The target here is a DUF3224 domain-containing protein from the bacterium Pseudoteredinibacter isoporae, and the sequence used may be one domain of it. The binder is an antibody Fv: a heavy chain (prefix H:) paired with a light chain (prefix L:). Target residues carry no prefix, and numbering runs sequentially along each chain rather than following an antibody scheme. Every structure and every effect on binding described below was computed, not measured, so whether any of these designs really binds is unknown.

Target sequence: MALTINAQVQVQQWDEHEYMEGTNIHKQSQADIKQRYSGDLEGSSELRYLMSYPDETQAKFVGFEHVSGDWQGKPFGLVLEHHGEFKNGVASSQFEVLSASGAFAHHLGHGRFAAGKGGSFSFELELEER

Starting design: VH: EVKLQESGAELVKPGASVKLSCKASGYTYTNNSIDWVKQRPGQGLEWIGNIWHVNGFTNYNEKFKNKATLTVDTSSSTAYMQLSSLTSDDSAVYYCARYVLEETDDTWVEYIFWGQGTSVTVSS VL: DIVMTQSQKFMSTSVGDRVSITCKASQNILFTISWYQQKPGKSPKPLIYWDDTRFTGVPDRFTGSRSGTDFTLTISNVQSEDLADYFCEQESFFSTTFGAGTKLELK

Structure prediction before any mutation:
């Protein structure tokens, strides 16, 4: 049986550092990000993305997000693996649940997000029992 | 068609508060932001802050953090801005704007809808 | 904080001309900019988002472009109804910044 989780996410901190120099085509950076969740999930997350910029307005990113908080009053933890892009002013990701704890300990899942302007976006997660 | 209806003009005394409203009608998106923008006569646009309709998350311009309070009533599709401790510097037109990012097929389209503005005049 | 500078407060033109309105960011930005048109007593009208994408219904004589921190709105074949104020806008995760505006006037 599928469980659909809908939440709103707010970026609270974005700390990005270039880590490769000497290339004339691609900027490479690491972003450390903190976020707040509300809605079906009440909590926070910390993310690390590796970013690759083919030009000034586009990026590809991969990374891991550690989410913790409460669902229906029950504690949970999630580790999400993101594969995403920033293109045409939109950051989007397809992600998989790598591990889960608490309320979601026996679930597998995947989800996505798409973020336009601001630091706030919708988050959709589909969970299934193992 | 989305329409934004802002509340009517306000004439208020210094030191008072005022609460402006911005109601969406027509097709309404559940996940969108409402931005508030100030424009003094003959001046440019100044961003006050935004609020996300579904959960009330806010971001404020630091200049307005102690001046404006943004709220939403999701059941009526109405956003509110309260301006406190009014002075003559607060006399301006205040716009609301609703931002939407919509996914169509395999792409995204951005929409932004502006209200007609609310004039606030602080008597001196 | 990012400052968006429109160095020309006024520009004079004639119907049929091609004009370019510029906006400069104080530093490189990851995010894109938007352009708005505003006539006296009216709310802003959206023209361009994502640096160069027209909002629905905007005539194709309006084009946007970007080179580094320099952003340009170009109006080809200026019409009398294009005489207005033009603002650039940049949004970060935490704030939005408008340029001060450029007024396009008839010679």
């Amino acid at each position: 049986m599928a469980l659909t989780i809908n939440a709103q996410v707010q970026v609270q901190q974005w700390d990005e550092h270039e880590y490769m120099e000497g290339t004339n085509i691609h900027k490479q950076s690491q972003a450390d990000i903190k976020q707040r969740y509300s809605g079906d999930l009440e909590g926070s997350s910390e993310l690390r993305y590796l970013m690759s910029y083919p030009d000034e307005t586009q990026a590809k990113f991969v990374g891991f997000e550690h989410v913790s908080g409460d669902w229906q009053g029950k504690p949970f933890g999630l580790v999400l693996e993101h594969h995403g892009e920033f293109k045409n002013g939109v950051a989007s990701s397809q992600f998989e649940v790598l591990s889960a704890s608490g309320a979601f300990a026996h679930h597998l899942g995947h989800g996505r997000f798409a973020a336009g302007k601001g630091g706030s976006f919708s988050f959709e997660l589909e969970l299934e029992e193992r | 068609e989305v329409k934004l209806q802002e509340s009517g003009a306000e004439l208020v005394k210094p030191g008072a508060s005022v609460k402006l409203s911005c109601k969406a009608s027509g097709y309404t998106y559940t996940n969108n932001s409402i931005d508030w923008v100030k424009q003094r006569p003959g001046q440019g646009l100044e961003w006050i802050g935004n609020i996300w309709h579904v959960n009330g998350f806010t971001n404020y311009n630091e200049k307005f953090k102690n001046k404006a309070t943004l709220t939403v009533d999701t059941s009526s599709s109405t956003a509110y801005m309260q301006l406190s401790s009014l002075t003559s510097d607060d006399s301006a037109v205040y716009y609301c704007a609703r931002y939407v990012l919509e996914e169509t097929d395999d792409t995204w389209v951005e929409y932004i809808f502006w209200g007609q503005g609310t004039s606030v005049t602080v008597s001196s | 904080d990012i400052v968006m500078t429109q160095s020309q407060k006024f520009m004079s033109t004639s119907v049929g001309d091609r004009v370019s309105i510029t906006c400069k960011a104080s530093q490189n930005i990851l995010f894109t900019i938007s352009w708005y048109q505003q006539k006296p007593g009216k709310s802003p009208k959206p023209l361009i988002y994502w640096d160069d994408t027209r909002f629905t219904g905007v005539p194709d004589r309006f084009t946007g472009s970007r080179s580094g921190t320099d952003f340009t709105l170009t109006i080809s074949n200026v019409q009398s109804e294009d005489l207005a104020d033009y603002f650039c806008e940049q949004e970060s995760f935490f704030s939005t910044t408008f340029g001060a505006g450029t007024k396009l006037e008839l010679k």

In the modelled complex, the starting design lay across several strands of the target and the loops beside them. The second heavy-chain loop, CDR-H2, ran along a strand edge, with H:Phe57 spread over Gln8, Val9, Gln10, Arg36 and Ser38. CDR-H3 supplied H:Leu101 and H:Trp108 against a nonpolar patch at Val90 and Ala114, and H:Glu103 paired with Arg112. Lys117, on a target loop, was ringed by acids: H:Glu110, L:Glu89 and L:Glu91. On the light chain, L:Phe93 and L:Phe94 lay against Val11 and its neighbors, L:Phe31 met Phe86, L:Trp50 covered Asn88, Gly89 and Val90, and L:Arg66 formed a salt bridge with Glu56.

The first step was H:Asn31→Gln, in CDR-H1. Our model estimated that this edit did not change binding. The asparagine had only grazed Gln8, Phe121 and Ser122, while the longer glutamine made a hydrogen bond to Ser122. One polar amide had replaced another, which may be why so little changed. The template stayed as it was.

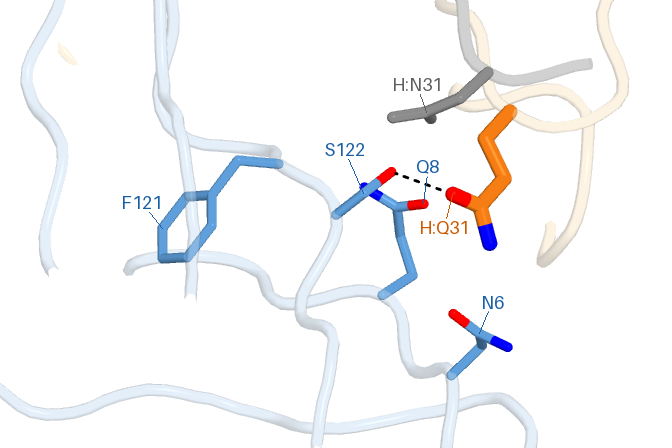
Close-up of H:Asn31→Gln, with the old side chain in gray, the new one in orange and the target's Asn6, Gln8, Phe121 and Ser122 in blue. Only one of the repeated predictions is pictured each time, with dashes for its possible hydrogen bonds; the text goes by what most predictions agree on, which may be fewer bonds.

Next came H:Trp52→Asp, in CDR-H2. By prediction, the edit made binding no different. The tryptophan had rested against Ser120. The much smaller, charged aspartate formed a hydrogen bond to that same serine, and L:Arg66 picked up contact with Glu56 elsewhere. A polar partner for a polar serine plausibly made up for the lost aromatic surface. The edit was not carried forward.

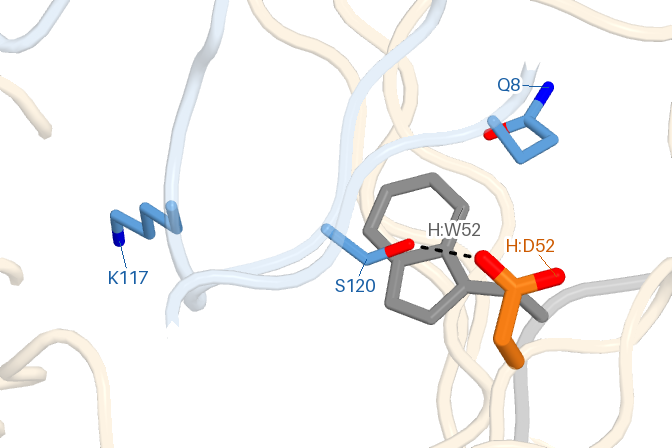
Close-up of H:Trp52→Asp, with the target's Gln8, Lys117 and Ser120.

The next step, H:Phe57→Ser, removed the large aromatic ring in the middle of CDR-H2. The variant's engagement with the target likely remained steady. That is surprising on the contacts alone: the phenylalanine had covered Gln8, Val9, Gln10, Arg36 and Ser38, and the serine merely brushed Gln10. H:Asn31 did gain a hydrogen bond to Gln8, which may have offset part of the loss. The template was kept.

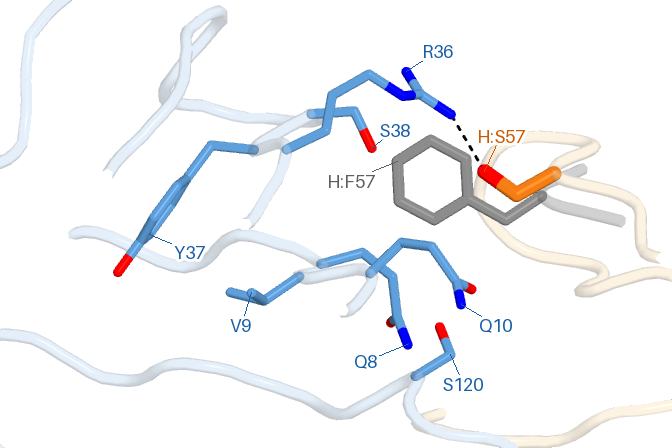
Close-up of H:Phe57→Ser, with the target's Gln8, Val9, Gln10, Arg36, Tyr37, Ser38 and Ser120.

L:Phe93→Val then trimmed an aromatic side chain in CDR-L3. For this variant, the predicted binding affinity held steady. Phenylalanine had touched Val11, Trp14 and Gly119, and valine kept only Val11. Elsewhere L:Leu30 gained contact with Thr57, while L:Arg66 lost its salt bridge with Glu56. Valine is smaller but still nonpolar, so it probably remained a suitable neighbor for Val11. The template did not change.

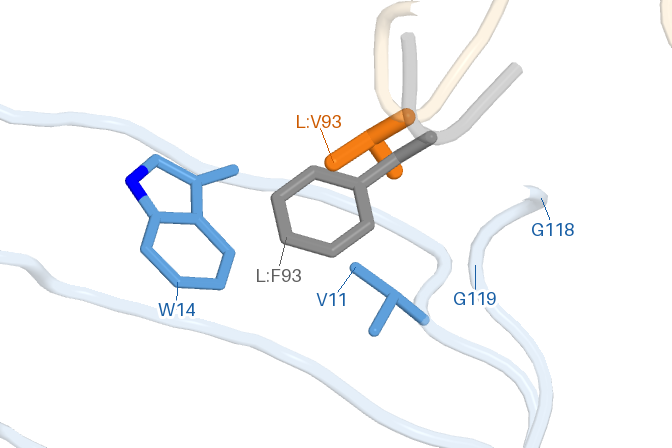
Close-up of L:Phe93→Val, with the target's Val11, Trp14, Gly118 and Gly119.

The following step combined four edits: H:Asn59→Asp in CDR-H2, H:Leu101→Val in CDR-H3, L:Leu30→Met in CDR-L1 and L:Glu89→Ser in CDR-L3. Computationally, the binder carrying all four bound far less favorably than the template. In the template, H:Asn59 hydrogen-bonded to Gln10, H:Leu101 sat against Val90, L:Leu30 touched Tyr53 and Phe86, and L:Glu89 formed a salt bridge with Lys117. The model could not place the edited binder reliably, so there were no new contacts to compare. With four changes at once, the drop could not be pinned on any one of them. All four were dropped.

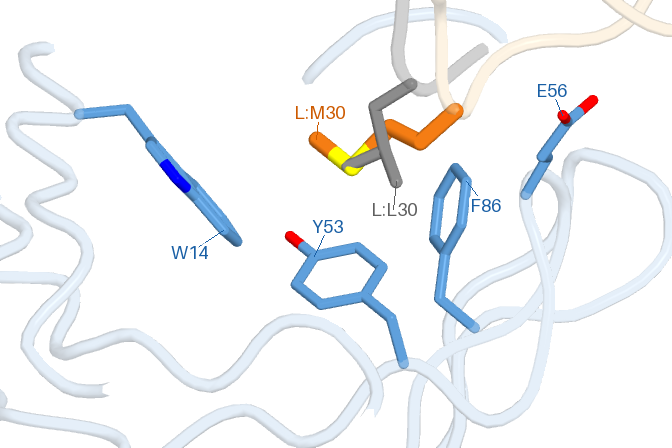
Close-up of L:Leu30→Met, with the target's Trp14, Tyr53, Glu56 and Phe86.

H:Leu101→Val was then tried alone. With this edit, the predicted affinity of the binder for the target fell sharply. Leucine had packed against Val90, and with valine the model again gave no trustworthy placement. This single change was therefore enough to produce a large predicted loss, although the other three edits of the previous step remained unjudged. Valine is just as greasy in character but shorter, and it may not have filled the space beside Val90. The template kept its leucine.

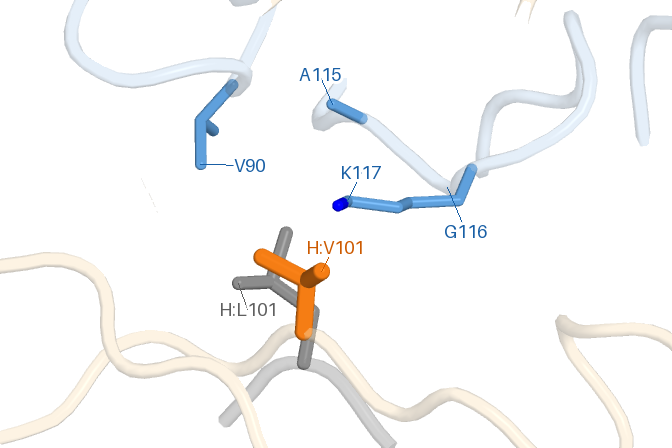
Close-up of H:Leu101→Val, with the target's Val90, Ala115, Gly116 and Lys117.

At the same position, H:Leu101→Ile offered a side chain with as many carbons as leucine, branched closer to the backbone. Our model estimated that the edit diminished binding, plainly, though not as severely as valine had. Here too, the contact with Val90 could not be compared, because the complex was not confidently placed. Valine and isoleucine share that early branch, so the shape of the side chain, and not just its nonpolar nature, seems to matter here. Leucine stayed in the template.

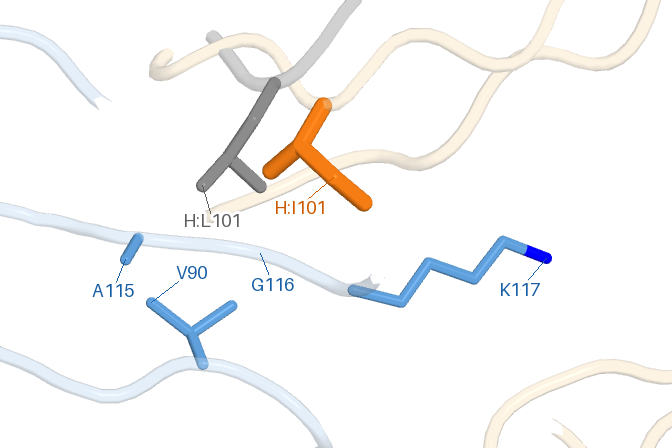
Close-up of H:Leu101→Ile, with the target's Val90, Ala115, Gly116 and Lys117.

L:Leu30→Ile made the same kind of swap in CDR-L1. By prediction, it made binding no different. Leucine had touched Tyr53 and Phe86, and isoleucine held on to Phe86 alone. Away from the edit, L:Glu91 lost its salt bridge with Lys117. A nonpolar side chain still faced Phe86, which may explain the tolerance. The edit was set aside.

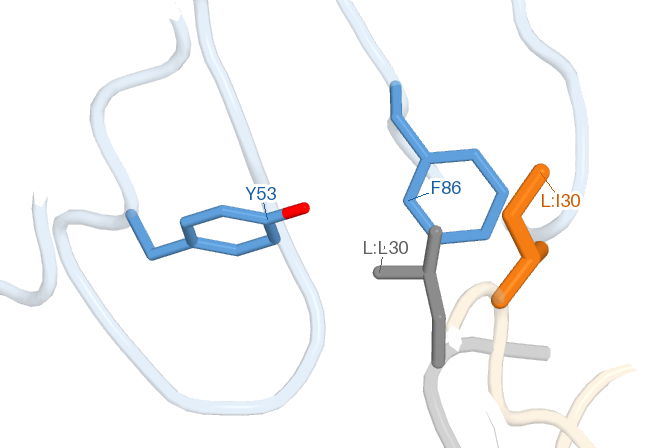
Close-up of L:Leu30→Ile, with the target's Tyr53 and Phe86.

Another group of four followed: H:Asn31→Gln and H:Ser33→Tyr in CDR-H1, H:Asn55→Ser in CDR-H2 and L:Leu30→Gln in CDR-L1. The combined variant's engagement with the target likely intensified. H:Gln31 now hydrogen-bonded to the backbone of Ala114, and H:Tyr33 lay against Lys117 and Gly118, where the serine had made no steady contact. On the other side of the ledger, H:Ser55 kept its contact with Gln8 but not the hydrogen bond to Ser38, and L:Gln30 only skimmed Trp14. The tyrosine's new aromatic surface is a plausible contributor, but no variant isolated it. All four edits were carried forward into a new template.

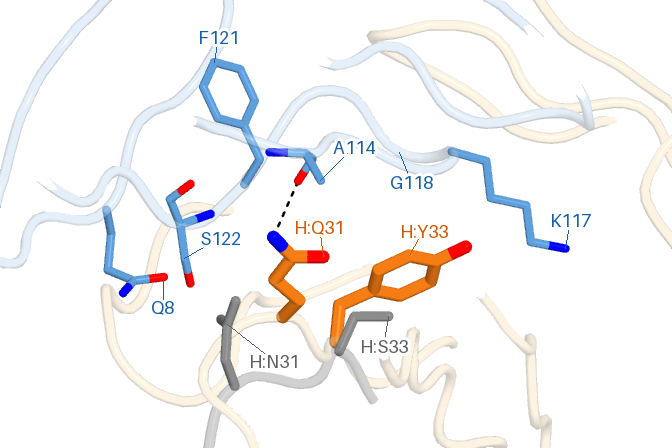
Close-up of H:Asn31→Gln and H:Ser33→Tyr, with the target's Gln8, Ala114, Lys117, Gly118, Phe121 and Ser122.

On that template, H:Glu103→Tyr replaced an acid in CDR-H3. For this variant, the predicted binding affinity held steady. The glutamate had formed a salt bridge with Arg112, and the tyrosine found no lasting partner on the target. Losing an opposite-charge pair at no predicted cost suggests that this one added little. The template kept its glutamate.

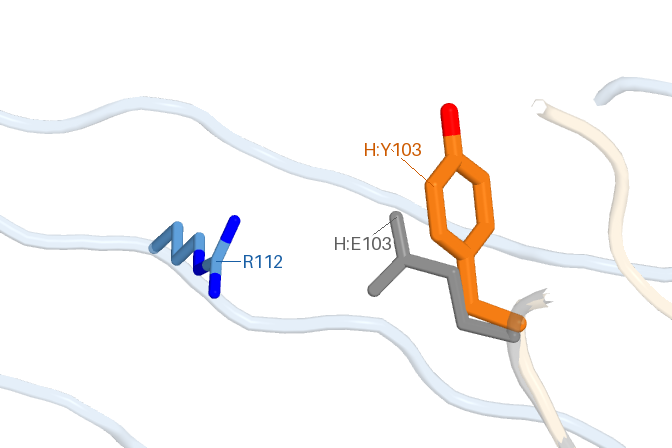
Close-up of H:Glu103→Tyr, with the target's Arg112.

The next step joined H:Gln31→Glu and H:Tyr33→Leu in CDR-H1 with L:Glu89→Leu and L:Phe93→Tyr in CDR-L3. Computationally, the binder carrying these edits bound unfavorably compared with the template. H:Glu31 lost the hydrogen bond to the backbone of Ala114, H:Leu33 kept Lys117 but not Gly118, L:Leu89 gave up its salt bridge with Lys117, and L:Tyr93 no longer touched Val11. H:Asp35 gained a salt bridge with Lys117, while H:Glu110 lost its own. Fewer acids directed at a positive lysine may have hurt, but the edits could not be separated. None was kept.

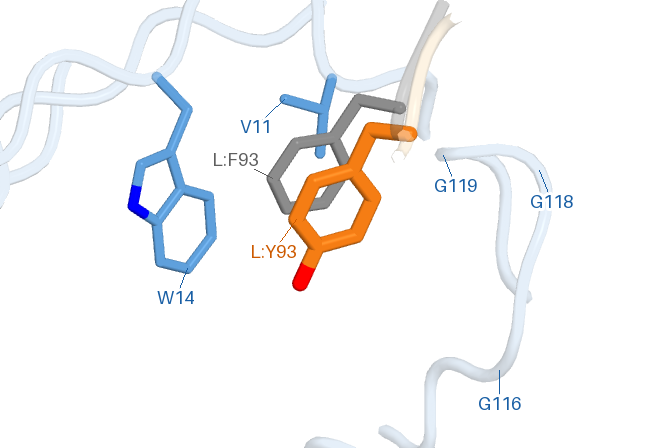
Close-up of L:Phe93→Tyr, made alongside three other edits, with the target's Val11, Trp14, Gly116, Gly118 and Gly119.

L:Phe93→Tyr was then made by itself. With it, the predicted affinity of the binder for the target fell. Tyrosine stayed against Trp14 and Gly119 but lost Val11, and the backbone hydrogen bond from L:Gly68 to Glu56 disappeared. Tyrosine is phenylalanine plus a polar hydroxyl, and that group may suit the nonpolar surroundings of Val11 poorly. Valine, which had kept that contact, had cost nothing on the earlier template. Phenylalanine stayed.

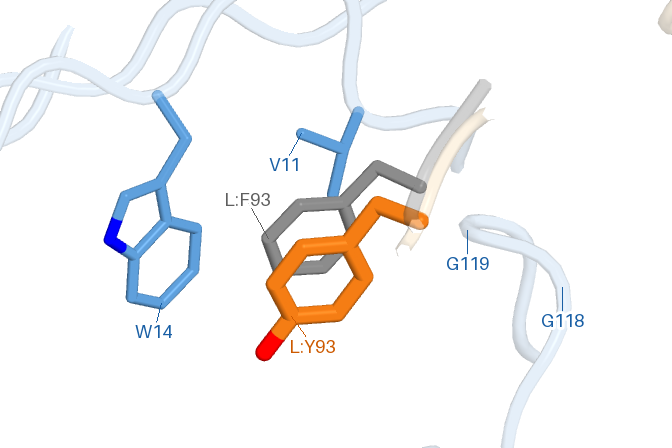
Close-up of L:Phe93→Tyr as a single edit, with the target's Val11, Trp14, Gly118 and Gly119.

Four more edits came together: H:Tyr33→Lys in CDR-H1, L:Ser34→Tyr in CDR-L1, and L:Phe93→Leu and L:Phe94→Ser in CDR-L3. Our model estimated that the set greatly diminished binding. In the template, H:Tyr33 lay on Lys117 and Gly118, L:Ser34 just reached Lys117, and the two phenylalanines covered Val11, Trp14 and the residues around them. No dependable arrangement emerged for the edited complex. A new lysine close to the target's own Lys117 would set like charges near each other, one possible factor among several. The template was retained.

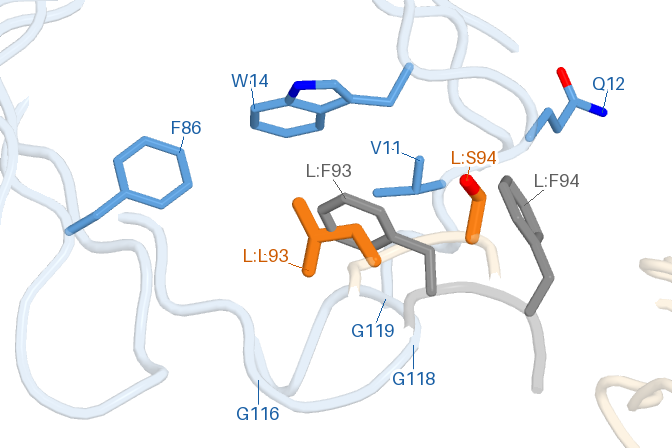
Close-up of L:Phe93→Leu and L:Phe94→Ser, with the target's Val11, Gln12, Trp14, Phe86, Gly116, Gly118 and Gly119.

L:Asp51→Glu, in CDR-L2, lengthened an acidic side chain by one carbon. By prediction, the edit made binding weaker. Both versions made only slight contact with Thr57, and H:Gln31 even gained contact with Phe121. Nothing in the contacts accounts for the loss. Aspartate stayed in the template.

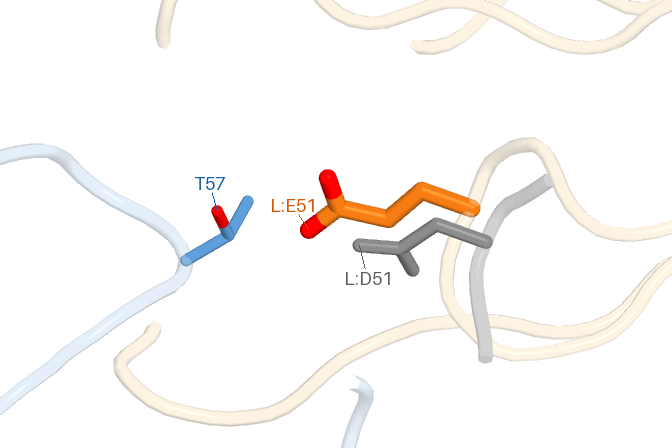
Close-up of L:Asp51→Glu, with the target's Thr57.

H:His53→Phe then placed an aromatic, uncharged ring in CDR-H2. The variant's engagement with the target likely intensified. Neither histidine nor phenylalanine made steady contact with the target, though H:Gln31 gained contact with Phe121. That same gain had accompanied the weaker L:Asp51→Glu variant, so it does not explain the improvement, and the cause stays open. The edit was carried forward, giving a new template.

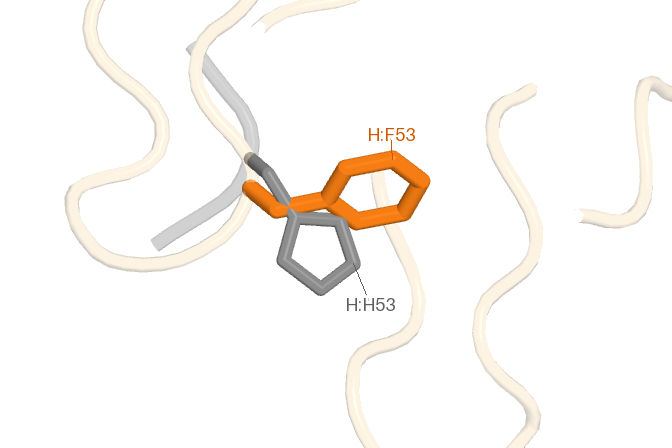
Close-up of H:His53→Phe, with no target residue near enough to be drawn.

The next step combined H:Tyr33→Arg in CDR-H1, H:Ser55→Asp in CDR-H2, L:Phe31→Ser in CDR-L1 and L:Phe93→Leu in CDR-L3. For this variant, the predicted binding affinity declined sharply. H:Asp55 formed a salt bridge with Arg36, and H:Arg33 hydrogen-bonded to the backbone of Gly118, but H:Arg33 no longer touched Lys117 and L:Ser31 lost Phe86. L:Leu93 kept both Val11 and Trp14. The whole binder also shifted on the target, and H:Gln31 and H:Asn50 lost their hydrogen bonds. A new salt bridge evidently did not rescue the combination, and no single edit can be blamed. All four were discarded.

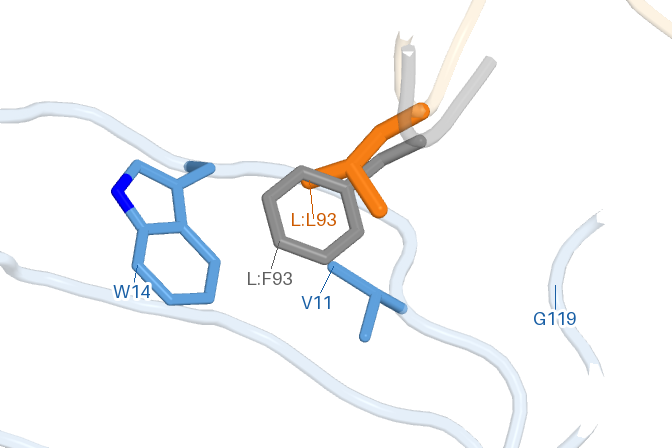
Close-up of L:Phe93→Leu, made alongside three other edits, with the target's Val11, Trp14 and Gly119.

H:Trp108→Ile replaced the large aromatic side chain in CDR-H3. Computationally, the binder carrying it bound far less favorably than the template. Tryptophan had packed against Val90 and Ala114, and with isoleucine the model lost any reliable placement. Both side chains are nonpolar, so the loss of size and aromatic surface is the likelier reason. Tryptophan stayed.

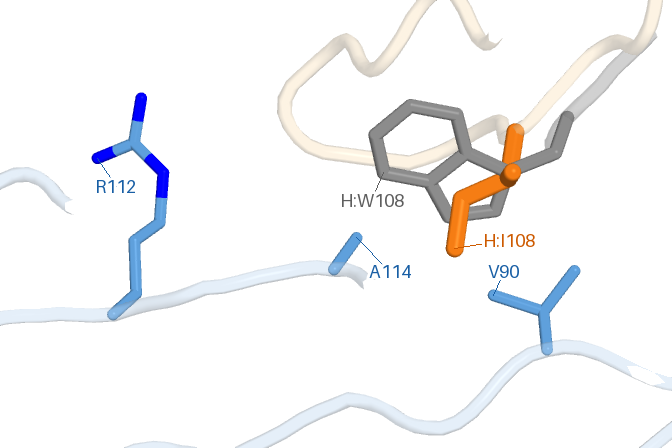
Close-up of H:Trp108→Ile, with the target's Val90, Arg112 and Ala114.

The best design overall was therefore the template that began with H:Asn31→Gln, H:Ser33→Tyr, H:Asn55→Ser and L:Leu30→Gln and then added H:His53→Phe. It was predicted to bind far better than the starting design, with moderate confidence in its modelled interface.

Best design: VH: EVKLQESGAELVKPGASVKLSCKASGYTYTQNYIDWVKQRPGQGLEWIGNIWFVSGFTNYNEKFKNKATLTVDTSSSTAYMQLSSLTSDDSAVYYCARYVLEETDDTWVEYIFWGQGTSVTVSS VL: DIVMTQSQKFMSTSVGDRVSITCKASQNIQFTISWYQQKPGKSPKPLIYWDDTRFTGVPDRFTGSRSGTDFTLTISNVQSEDLADYFCEQESFFSTTFGAGTKLELK

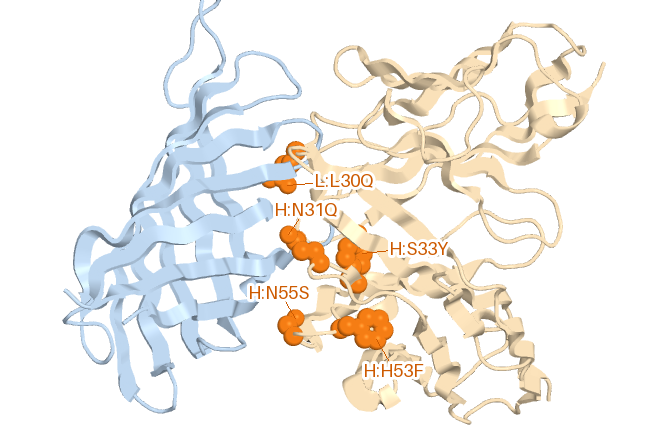
The whole complex of the best design, with the target in pale blue, the binder in pale orange and the side chains that differ from the start shown as orange spheres.

What does this target want from a binder? The predictions favor, above all, a well-fitted nonpolar anchor at Val90 and Ala114. H:Trp108 and H:Leu101 fill that role. Replacing the tryptophan with isoleucine, or the leucine with valine or isoleucine, was costly each time, so side chains that are merely greasy should not be assumed to fit.

Near Val11 and Trp14, the predictions favor a nonpolar side chain at L:93. Phenylalanine served well, valine was tolerated on the starting design, and tyrosine weakened binding. Leucine appeared only in combinations that did badly, so it remains unjudged.

Around Lys117, acids are the natural chemistry, and L:Glu89, L:Glu91 and H:Glu110 all paired with it in the best design. Replacing L:Glu89 coincided with losses, but only alongside other edits, and L:Glu91 once lost its salt bridge without a predicted penalty. Keeping the acids is sensible, though no single pair is proven essential. At H:33, tyrosine belonged to a successful group, while leucine, lysine and arginine belonged to failing ones. That favors the aromatic and argues for caution with positive charge there, without settling either point.

Other positions looked more forgiving. H:31 accepted glutamine, H:52 accepted aspartate and H:57 accepted serine on the starting design, and H:Glu103 could give up its salt bridge with Arg112 on the improved one. L:30 tolerated isoleucine, and glutamine there was part of a successful group. A visible contact, then, is not always one that matters. The reverse also holds: L:Asp51 is best left alone and H:Phe53 is worth keeping, even though the modelled contacts explain neither preference.